# Fitting a nanobody to a mixed surface of charges and hydrophobes

A protein surface that mixes oily and charged side chains asks two things of a binder. It must cover nonpolar groups with a matching shape, and leave nearby charges with either water or a partner. This site on antibiotic biosynthesis monooxygenase from Streptomyces poses that problem across helices and neighbouring strands.

Target sequence: MHAVIGVWSMDESRHEEQMRTLRGRIVPEVSALPGLAAAYCAHDPETGKYHTTVVFADESSAAGFKQYLEGQSQAAAQAGVTADTLALAEVVAATAPEGEQQS

Starting nanobody (VHH): QVQLVESGGGLVQPGGSLRLSCAASGFTFGLPDMGWFRQDPGKEREFVAALYPYFGSTAYADSVKGRFTISRDNAKNTLYLQMNNPKPEDTAVYYCARLAFLFDEYDPSKAPYWGQGTQVTVSS

Predicted structure:
């Protein structure tokens, strides 16, 4: 498994609008991606930054998603969104949530 | 750099059809998230349709659903708008654009790249 790991700076004044779009379109579309295993977007209230981890079954799927995010960078910057870091990483250890033993 | 060039506008009769084209160049990884907008004189540009190549999905303004279809030719790096059953209310200058990111994607003031526009006139 491979993950795309990001740290994002975003405009806090637009938080409610951003969450509506994230939950209403982005999460459903990401959930339907081939090879998706898990995805999390967490907000750190102390820094205001978002931390994302998107895990795929294989490296090529993860690399394709990272490339897609890189292609968004200029449009994101105009919206006040920047990726402080964006990494493609191999998953070297994980726990298995109880529900995953059936899938 | 990035260039977007629309073509295919003109006069069309109600109930006819017209296909608009947008030739795109300067993007590193093929077409990014793209859209069509339109503008009446003296009004703001309004969203018409969006295409999301990575997700393989599309979206449409309610006023054009079922009549207009957005598509692409990846080999030619070209975006299309097929306008079926146009109405006099569809008369406008049509623009292709690179969509704004996520939260502003339908806001014309936030789109990073625009074409020059092509006039569509639907006879009344």
């Amino acid at each position: 498994m491979h993950a795309v790991i990001g740290v994002w700076s975003m405009d806090e004044s637009r938080h409610e609008e951003q969450m509506r779009t994230l939950r209403g379109r982005i999460v459903p579309e990401v959930s339907a991606l081939p090879g998706l295993a898990a995805a999390y977007c967490a907000h750190d209230p102390e820094t205001g930054k978002y931390h994302t981890t998107v895990v795929f079954a294989d490296e090529s799927s993860a690399a394709g998603f990272k490339q897609y995010l890189e292609g968004q960078s200029q449009a994101a910057a105009q919206a006040g969104v920047t990726a402080d870091t964006l990494a493609l990483a191999e998953v070297v250890a994980a726990t298995a949530p109880e529900g995953e033993q059936q899938s | 750099q990035v260039q977007l060039v629309e073509s295919g506008g003109g006069l069309v009769q109600p109930g006819g059809s017209l296909r608009l084209s947008c030739a795109a160049s300067g993007f590193t990884f093929g077409l990014p998230d793209m859209g069509w907008f339109r503008q009446d004189p003296g009004k703001e540009r309004e969203f018409v349709a969006a295409l999301y190549p990575y997700f393989g999905s599309t979206a449409y303004a309610d006023s054009v659903k079922g009549r207009f279809t957005i598509s692409r030719d990846n080999a030619k790096n070209t975006l299309y708008l097929q306008m079926n059953n146009p109405k006099p209310e569809d008369t406008a200058v049509y623009y292709c654009a690179r969509l704004a990111f996520l939260f502003d994607e339908y806001d014309p003031s936030k789109a990073p790249y625009w074409g020059q526009g092509t006039q569509v006139t639907v006879s009344s």

Every structure and binding effect described here is a computational prediction, not a measurement. Residues are numbered sequentially along each chain, without an antibody numbering scheme.

In the starting model, the binder's CDR2 loop rests Y54 and F55 against target L33 and Y68. Its CDR3 loop presents hydrophobic F101, L102 and F103, followed by D104 and E105, which pair with target R14 and R25. Each step makes one or two swaps in the best design so far.

## Step 1: P32A/K110G

The P32A/K110G variant is predicted to bind better than the start. In CDR1, P32 has no steady contact, while A32 grazes target Q72. In CDR3, K110 brushes target Q78, and G110 brushes R14 and A79 instead.

Elsewhere, the binder's L31 backbone gains a hydrogen bond to target Q72, and binder R98 gains one to target Q74. Losing a proline and adding a glycine may let the loops settle differently, though neither swap can be credited alone. Both carry forward.

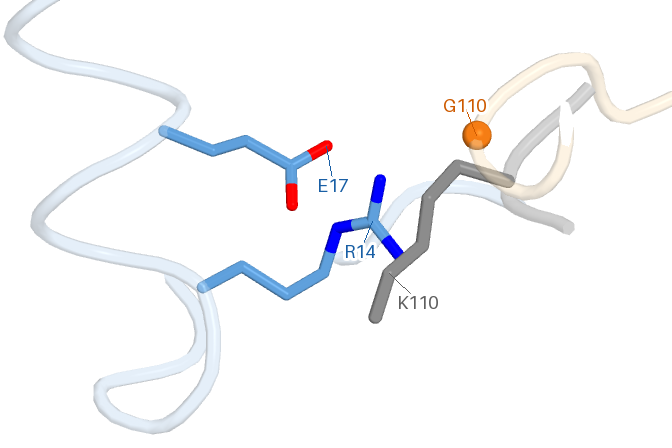
K110G near target R14 and E17, with the old binder laid onto the new pose, the old side chain gray, the new residue orange and target residues blue. Here and below, any dashes link polar atoms that lie close in one sampled model; the description keeps to bonds found in a majority of the models.

## Step 2: Y54F/G110S

With Y54F/G110S applied, predicted binding is about the same. Binder F54 lacks tyrosine's hydroxyl but covers the same target residues: L33, G64, F65 and Y68. Binder S110 trades glycine's light contacts for a hydrogen bond to target E17. The pair brings no net benefit and is not kept.

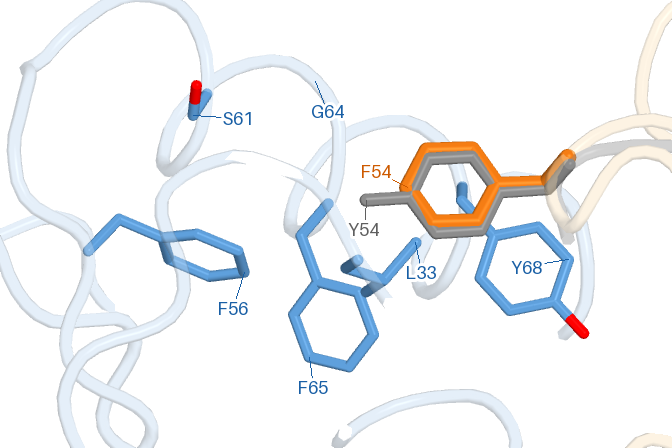
Y54F among target L33, F56, S61, G64, F65 and Y68.

## Step 3: Y54F

Relative to the best design so far, Y54F alone leaves the modelled association essentially unchanged. The ring again keeps its neighbours, suggesting that the hydroxyl adds little here. The binder retains Y54.

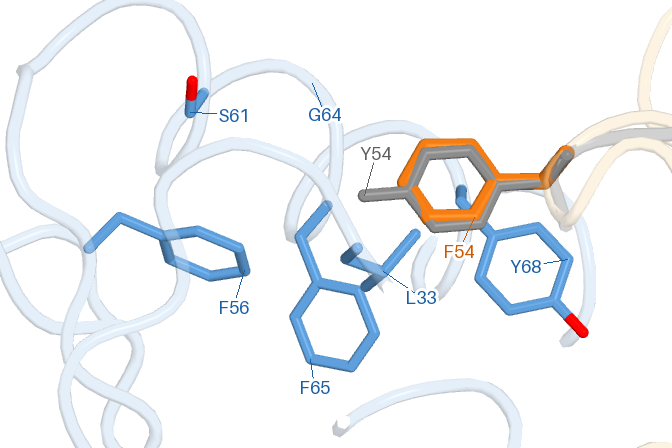
Y54F beside target L33, G64, F65 and Y68.

## Step 4: F55T

Variant F55T behaves as a far weaker binder in the prediction. Binder F55 spans target E29, V30, L33 and Y68, whereas the short, partly polar threonine reaches only E29. Uncovering that hydrophobic patch probably explains the loss, and F55 stays.

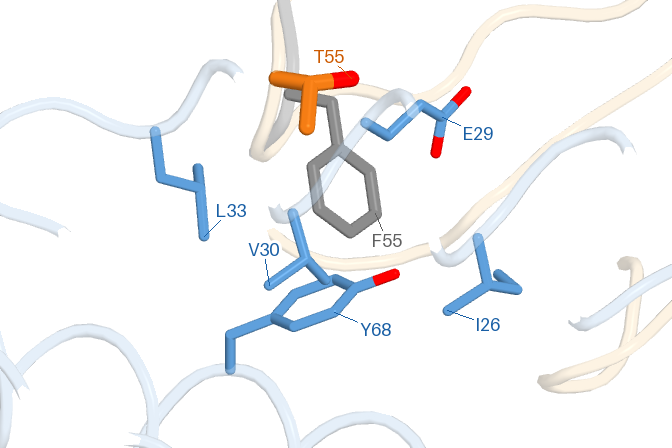
F55T beside target I26, E29, V30, L33 and Y68.

## Step 5: F101L

With F101L, the binder is expected to bind more tightly. The leucine in CDR3 keeps target L69 and Q72, gives up I26 and Y68, and reaches W8 on a target strand. Neighbouring binder L102 also gains contact with target M10. A branched side chain may fit this space better than a flat ring. L101 carries forward.

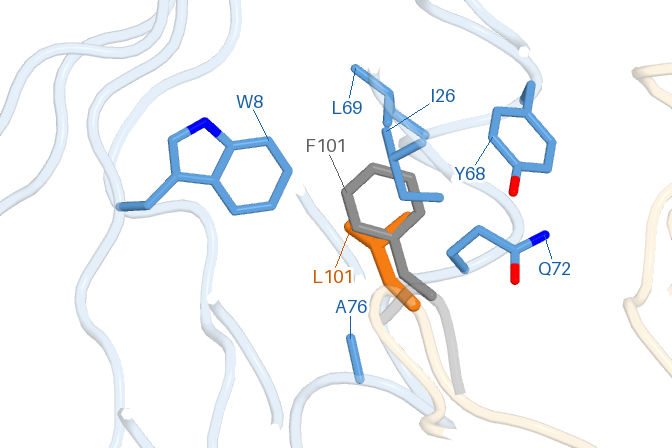
F101L among target W8, I26, Y68, L69, Q72 and A76.

## Step 6: Y52V/Y54W

Set against the best design so far, Y52V/Y54W is computed to bind far worse. Binder Y52 lies against target R25, while V52 only skims target Y68. Binder W54 covers much the same patch as tyrosine, adding target G64.

Aromatic rings pair well with arginine's flat, charged tip, so losing Y52 may be costly, but tryptophan's bulk could also contribute. Both swaps are dropped.

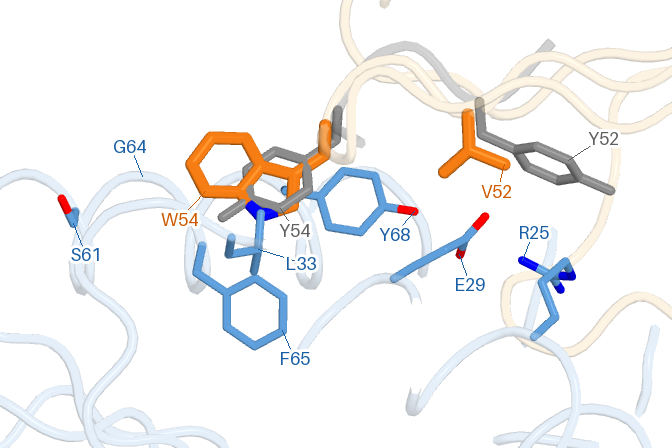
Y52V and Y54W near target R25, E29, L33, G64, F65 and Y68.

## Step 7: Y106S/S109G

With Y106S/S109G in CDR3, predicted binding is enhanced. Binder Y106 has no lasting partner, but S106 hydrogen-bonds to target R20. Position 109 goes from grazing target R14 to hydrogen-bonding with it through the backbone.

Binder D107 also gains a salt bridge to target R14 and contact with E17, while binder L101 picks up target Y68. The smaller residues may together help the loop approach the arginines. Both carry forward.

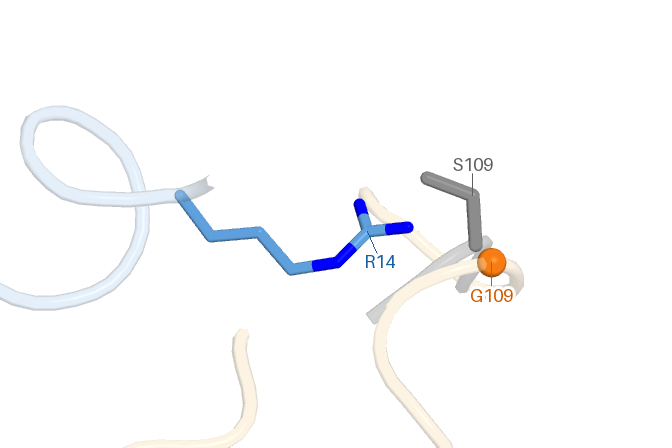
S109G beside target R14.

## Step 8: L102E/D104Y

Variant L102E/D104Y is modelled as a weaker binder. Binder L102 rests on target Q18 and L22. E102 instead forms a salt bridge with target R14, a backbone hydrogen bond to T21 and contacts with A79 and V81.

Binder Y104 lies along target R20, T21, G24 and R25, but cannot replace aspartate's salt bridge to R20. Binder S106 loses its bond to that arginine too. The new contacts apparently fail to repay these losses, and neither swap is kept.

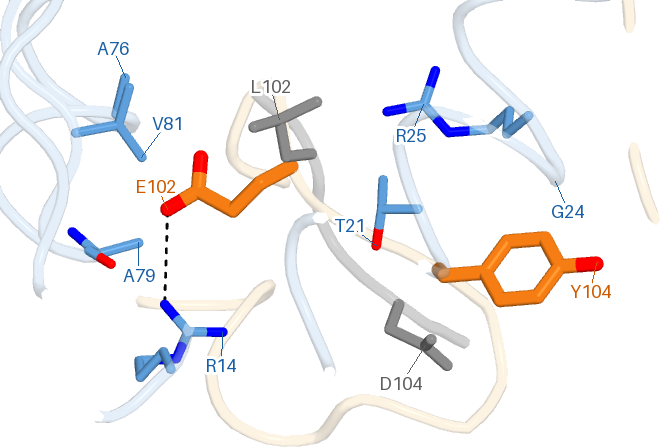
L102E and D104Y among target R14, T21, G24, R25, A79 and V81.

## Step 9: F55H/A100G

With F55H/A100G, the binder is expected to bind much less tightly. Histidine has a ring, but a smaller, more polar one, and like threonine it holds only target E29. Binder G100 loses the methyl group that rests on target A75. Either loss could matter, and both swaps are discarded.

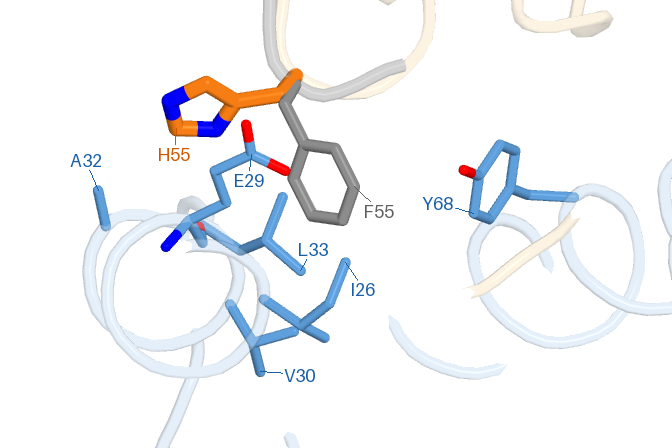
F55H near target E29, V30, L33 and Y68.

## Step 10: P112G

Compared with the best design so far, P112G has worse predicted binding. Binder P112 sits against target A75 and Q78, which glycine hardly reaches. Farther away, binder D107 loses its salt bridge to target R14, and binder L101 loses target Y68. Proline probably both covers the helix and braces CDR3, and it stays.

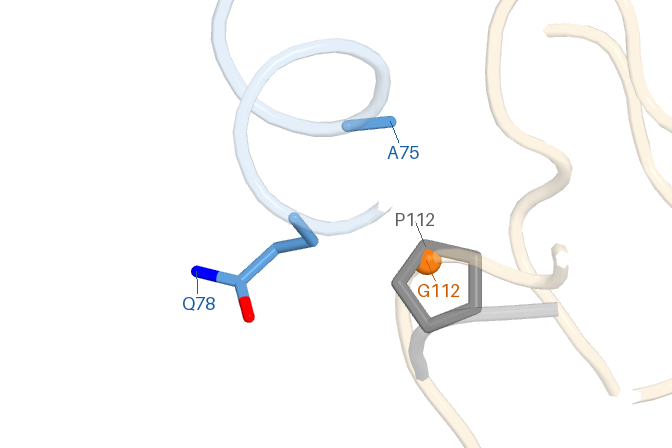
P112G beside target A75 and Q78.

## Step 11: F55Q/L102Y

With F55Q/L102Y applied, predicted binding is greatly reduced. The swaps put a polar amide where the binder covered target V30 and L33, and a bulky ring where it met Q18 and L22. No reliable bound arrangement emerges, so contacts cannot explain the result. Neither swap is kept.

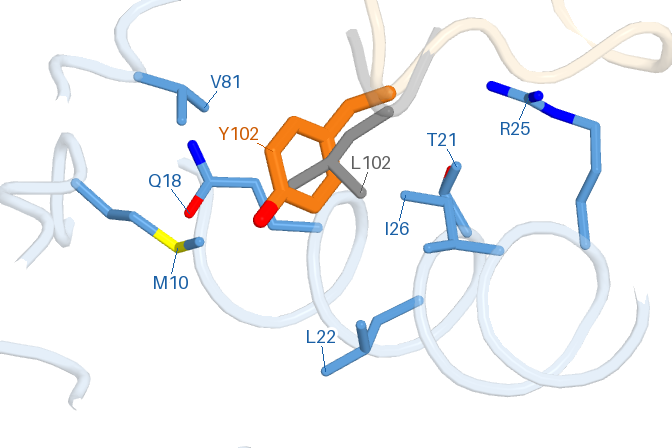
L102Y with target M10, Q18, T21, L22, R25, I26 and V81.

## Step 12: F55E/Y113G

Relative to the best design so far, F55E/Y113G sharply weakens the computed association. The binder loses both the F55 ring and the Y113 ring that lies on target A75 and Q78. Glutamate might also repel target E29, but the pose is too uncertain to tell. Both swaps are dropped.

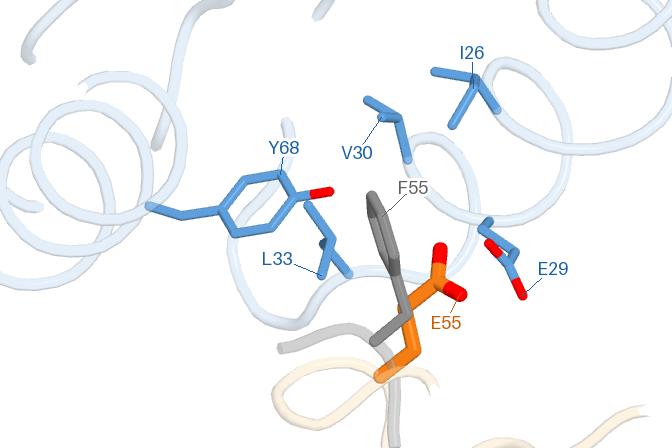
F55E, with the variant laid onto the earlier design's pose, near target I26, E29, V30, L33 and Y68.

## Step 13: L101R/F103L

Variant L101R/F103L is predicted to be a much poorer binder. Binder R101 abandons leucine's contacts with target W8, Y68, L69 and Q72. It finds a salt bridge with target E29, but sits close to the like charge of R25.

Binder L103 keeps the backbone bond to target R25, loses the one to T21 and touches A79. Binder Y52, S57 and D104 also lose contacts. Vacating the hydrophobic space is a plausible cause, though the swaps are not separated. Neither is retained.

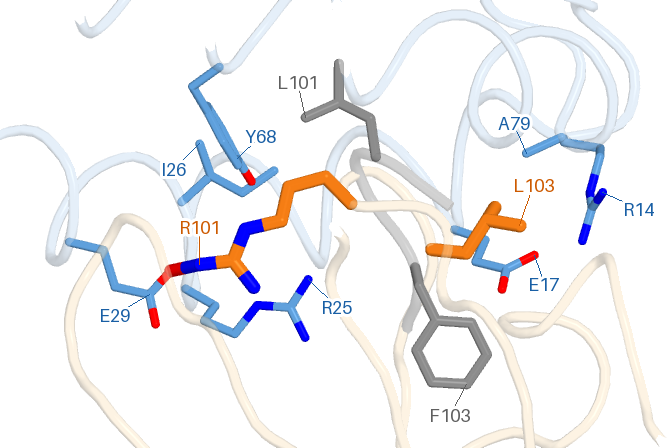
L101R and F103L among target R14, E17, R25, E29, Y68 and A79.

## Step 14: S57P/L101Y

With S57P/L101Y, the binder is expected to bind far less tightly. Proline removes the hydroxyl that binder S57 offers target E29, and tyrosine may crowd the space beside target W8. Without a trustworthy pose, both explanations remain guesses. The pair is set aside.

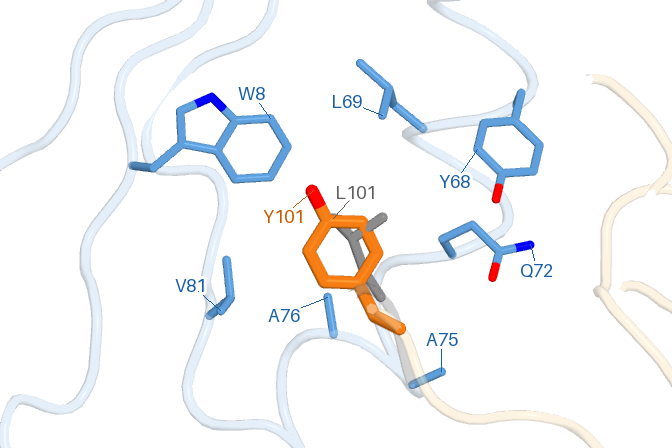
L101Y with target W8, Y68, L69, Q72, A76 and V81.

## Step 15: F55L/A100G

The F55L/A100G variant is computed to bind far worse than the best design so far. Binder L55 retains target E29 and L33 but misses V30 and Y68, and binder G100 again loosens contact with target A75. Hydrophobicity alone may not suffice at position 55, although the accompanying glycine clouds that inference. Neither swap carries forward.

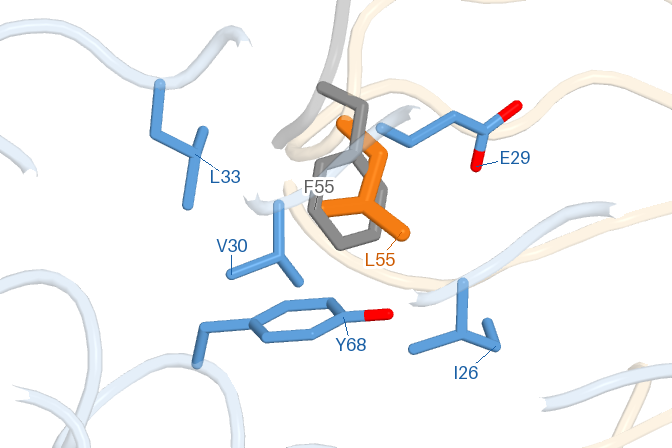
F55L beside target I26, E29, V30, L33 and Y68.

## Step 16: L102F

With L102F applied, modelled binding is reduced. The ring keeps target Q18 and L22 and adds M10, T21, I26 and V81. However, the backbone bond to target T21 shifts from binder F103 to F102, and binder S106 and D107 lose their bonds to target R20 and R14. The extra bulk seems to buy packing at the expense of the loop's polar contacts. L102 stays.

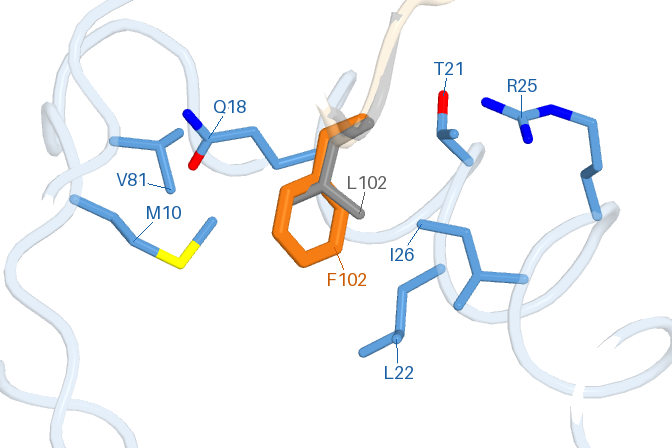
L102F among target M10, Q18, T21, L22, I26 and V81.

## Step 17: L101F/L102A

Relative to the best design so far, L101F/L102A greatly weakens the predicted association. Binder F101 trades target W8 for I26, undoing the swap from step 5. Binder A102 makes a backbone bond to target T21 but no longer covers Q18 and L22. The salt bridge from binder D107 to target R14 also disappears. Both swaps may contribute, and both are dropped.

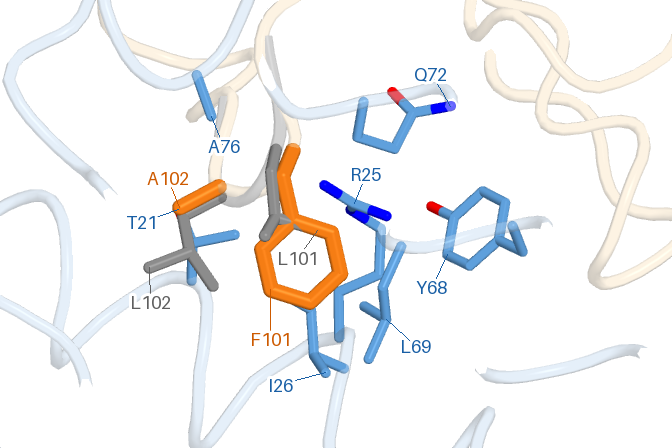
L101F and L102A near target T21, I26, Y68, L69 and Q72.

## The final design

The best design overall combines P32A/F101L/Y106S/S109G/K110G. It is predicted to bind far better than the start, with a confidently modelled interface.

Final sequence: QVQLVESGGGLVQPGGSLRLSCAASGFTFGLADMGWFRQDPGKEREFVAALYPYFGSTAYADSVKGRFTISRDNAKNTLYLQMNNPKPEDTAVYYCARLALLFDESDPGGAPYWGQGTQVTVSS

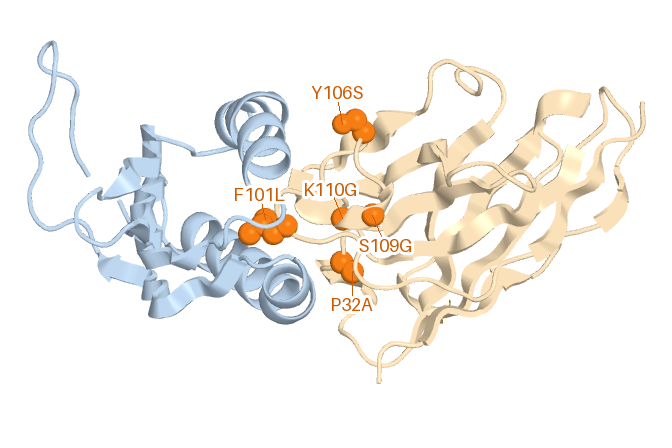
The whole final complex, with the target pale blue, the binder pale orange and side chains that differ from the start as orange spheres.

## What this target wants from a binder

In CDR2, the predictions favor aromatic cover. Binder F55 spans target V30, L33 and Y68, and every variant replacing it fares far worse, although only threonine is tested alone. Position 54 accepts tyrosine or phenylalanine. Binder Y52 and S57 meet target R25 and E29, but their individual worth is untested.

In CDR3, the predictions favor leucine over phenylalanine at both 101 and 102, facing target W8 and L22 respectively. They also favor small residues at 106, 109 and 110, in a loop that offers acidic D104 and D107 to target R20 and R14, and a proline at 112 against target A75 and Q78.

The changes to avoid, by these predictions, are shrinking F55, putting charges in place of the hydrophobic anchors, swapping P112 for glycine, and adding bulk that gains local contacts while costing the loop its bonds to the target's arginines.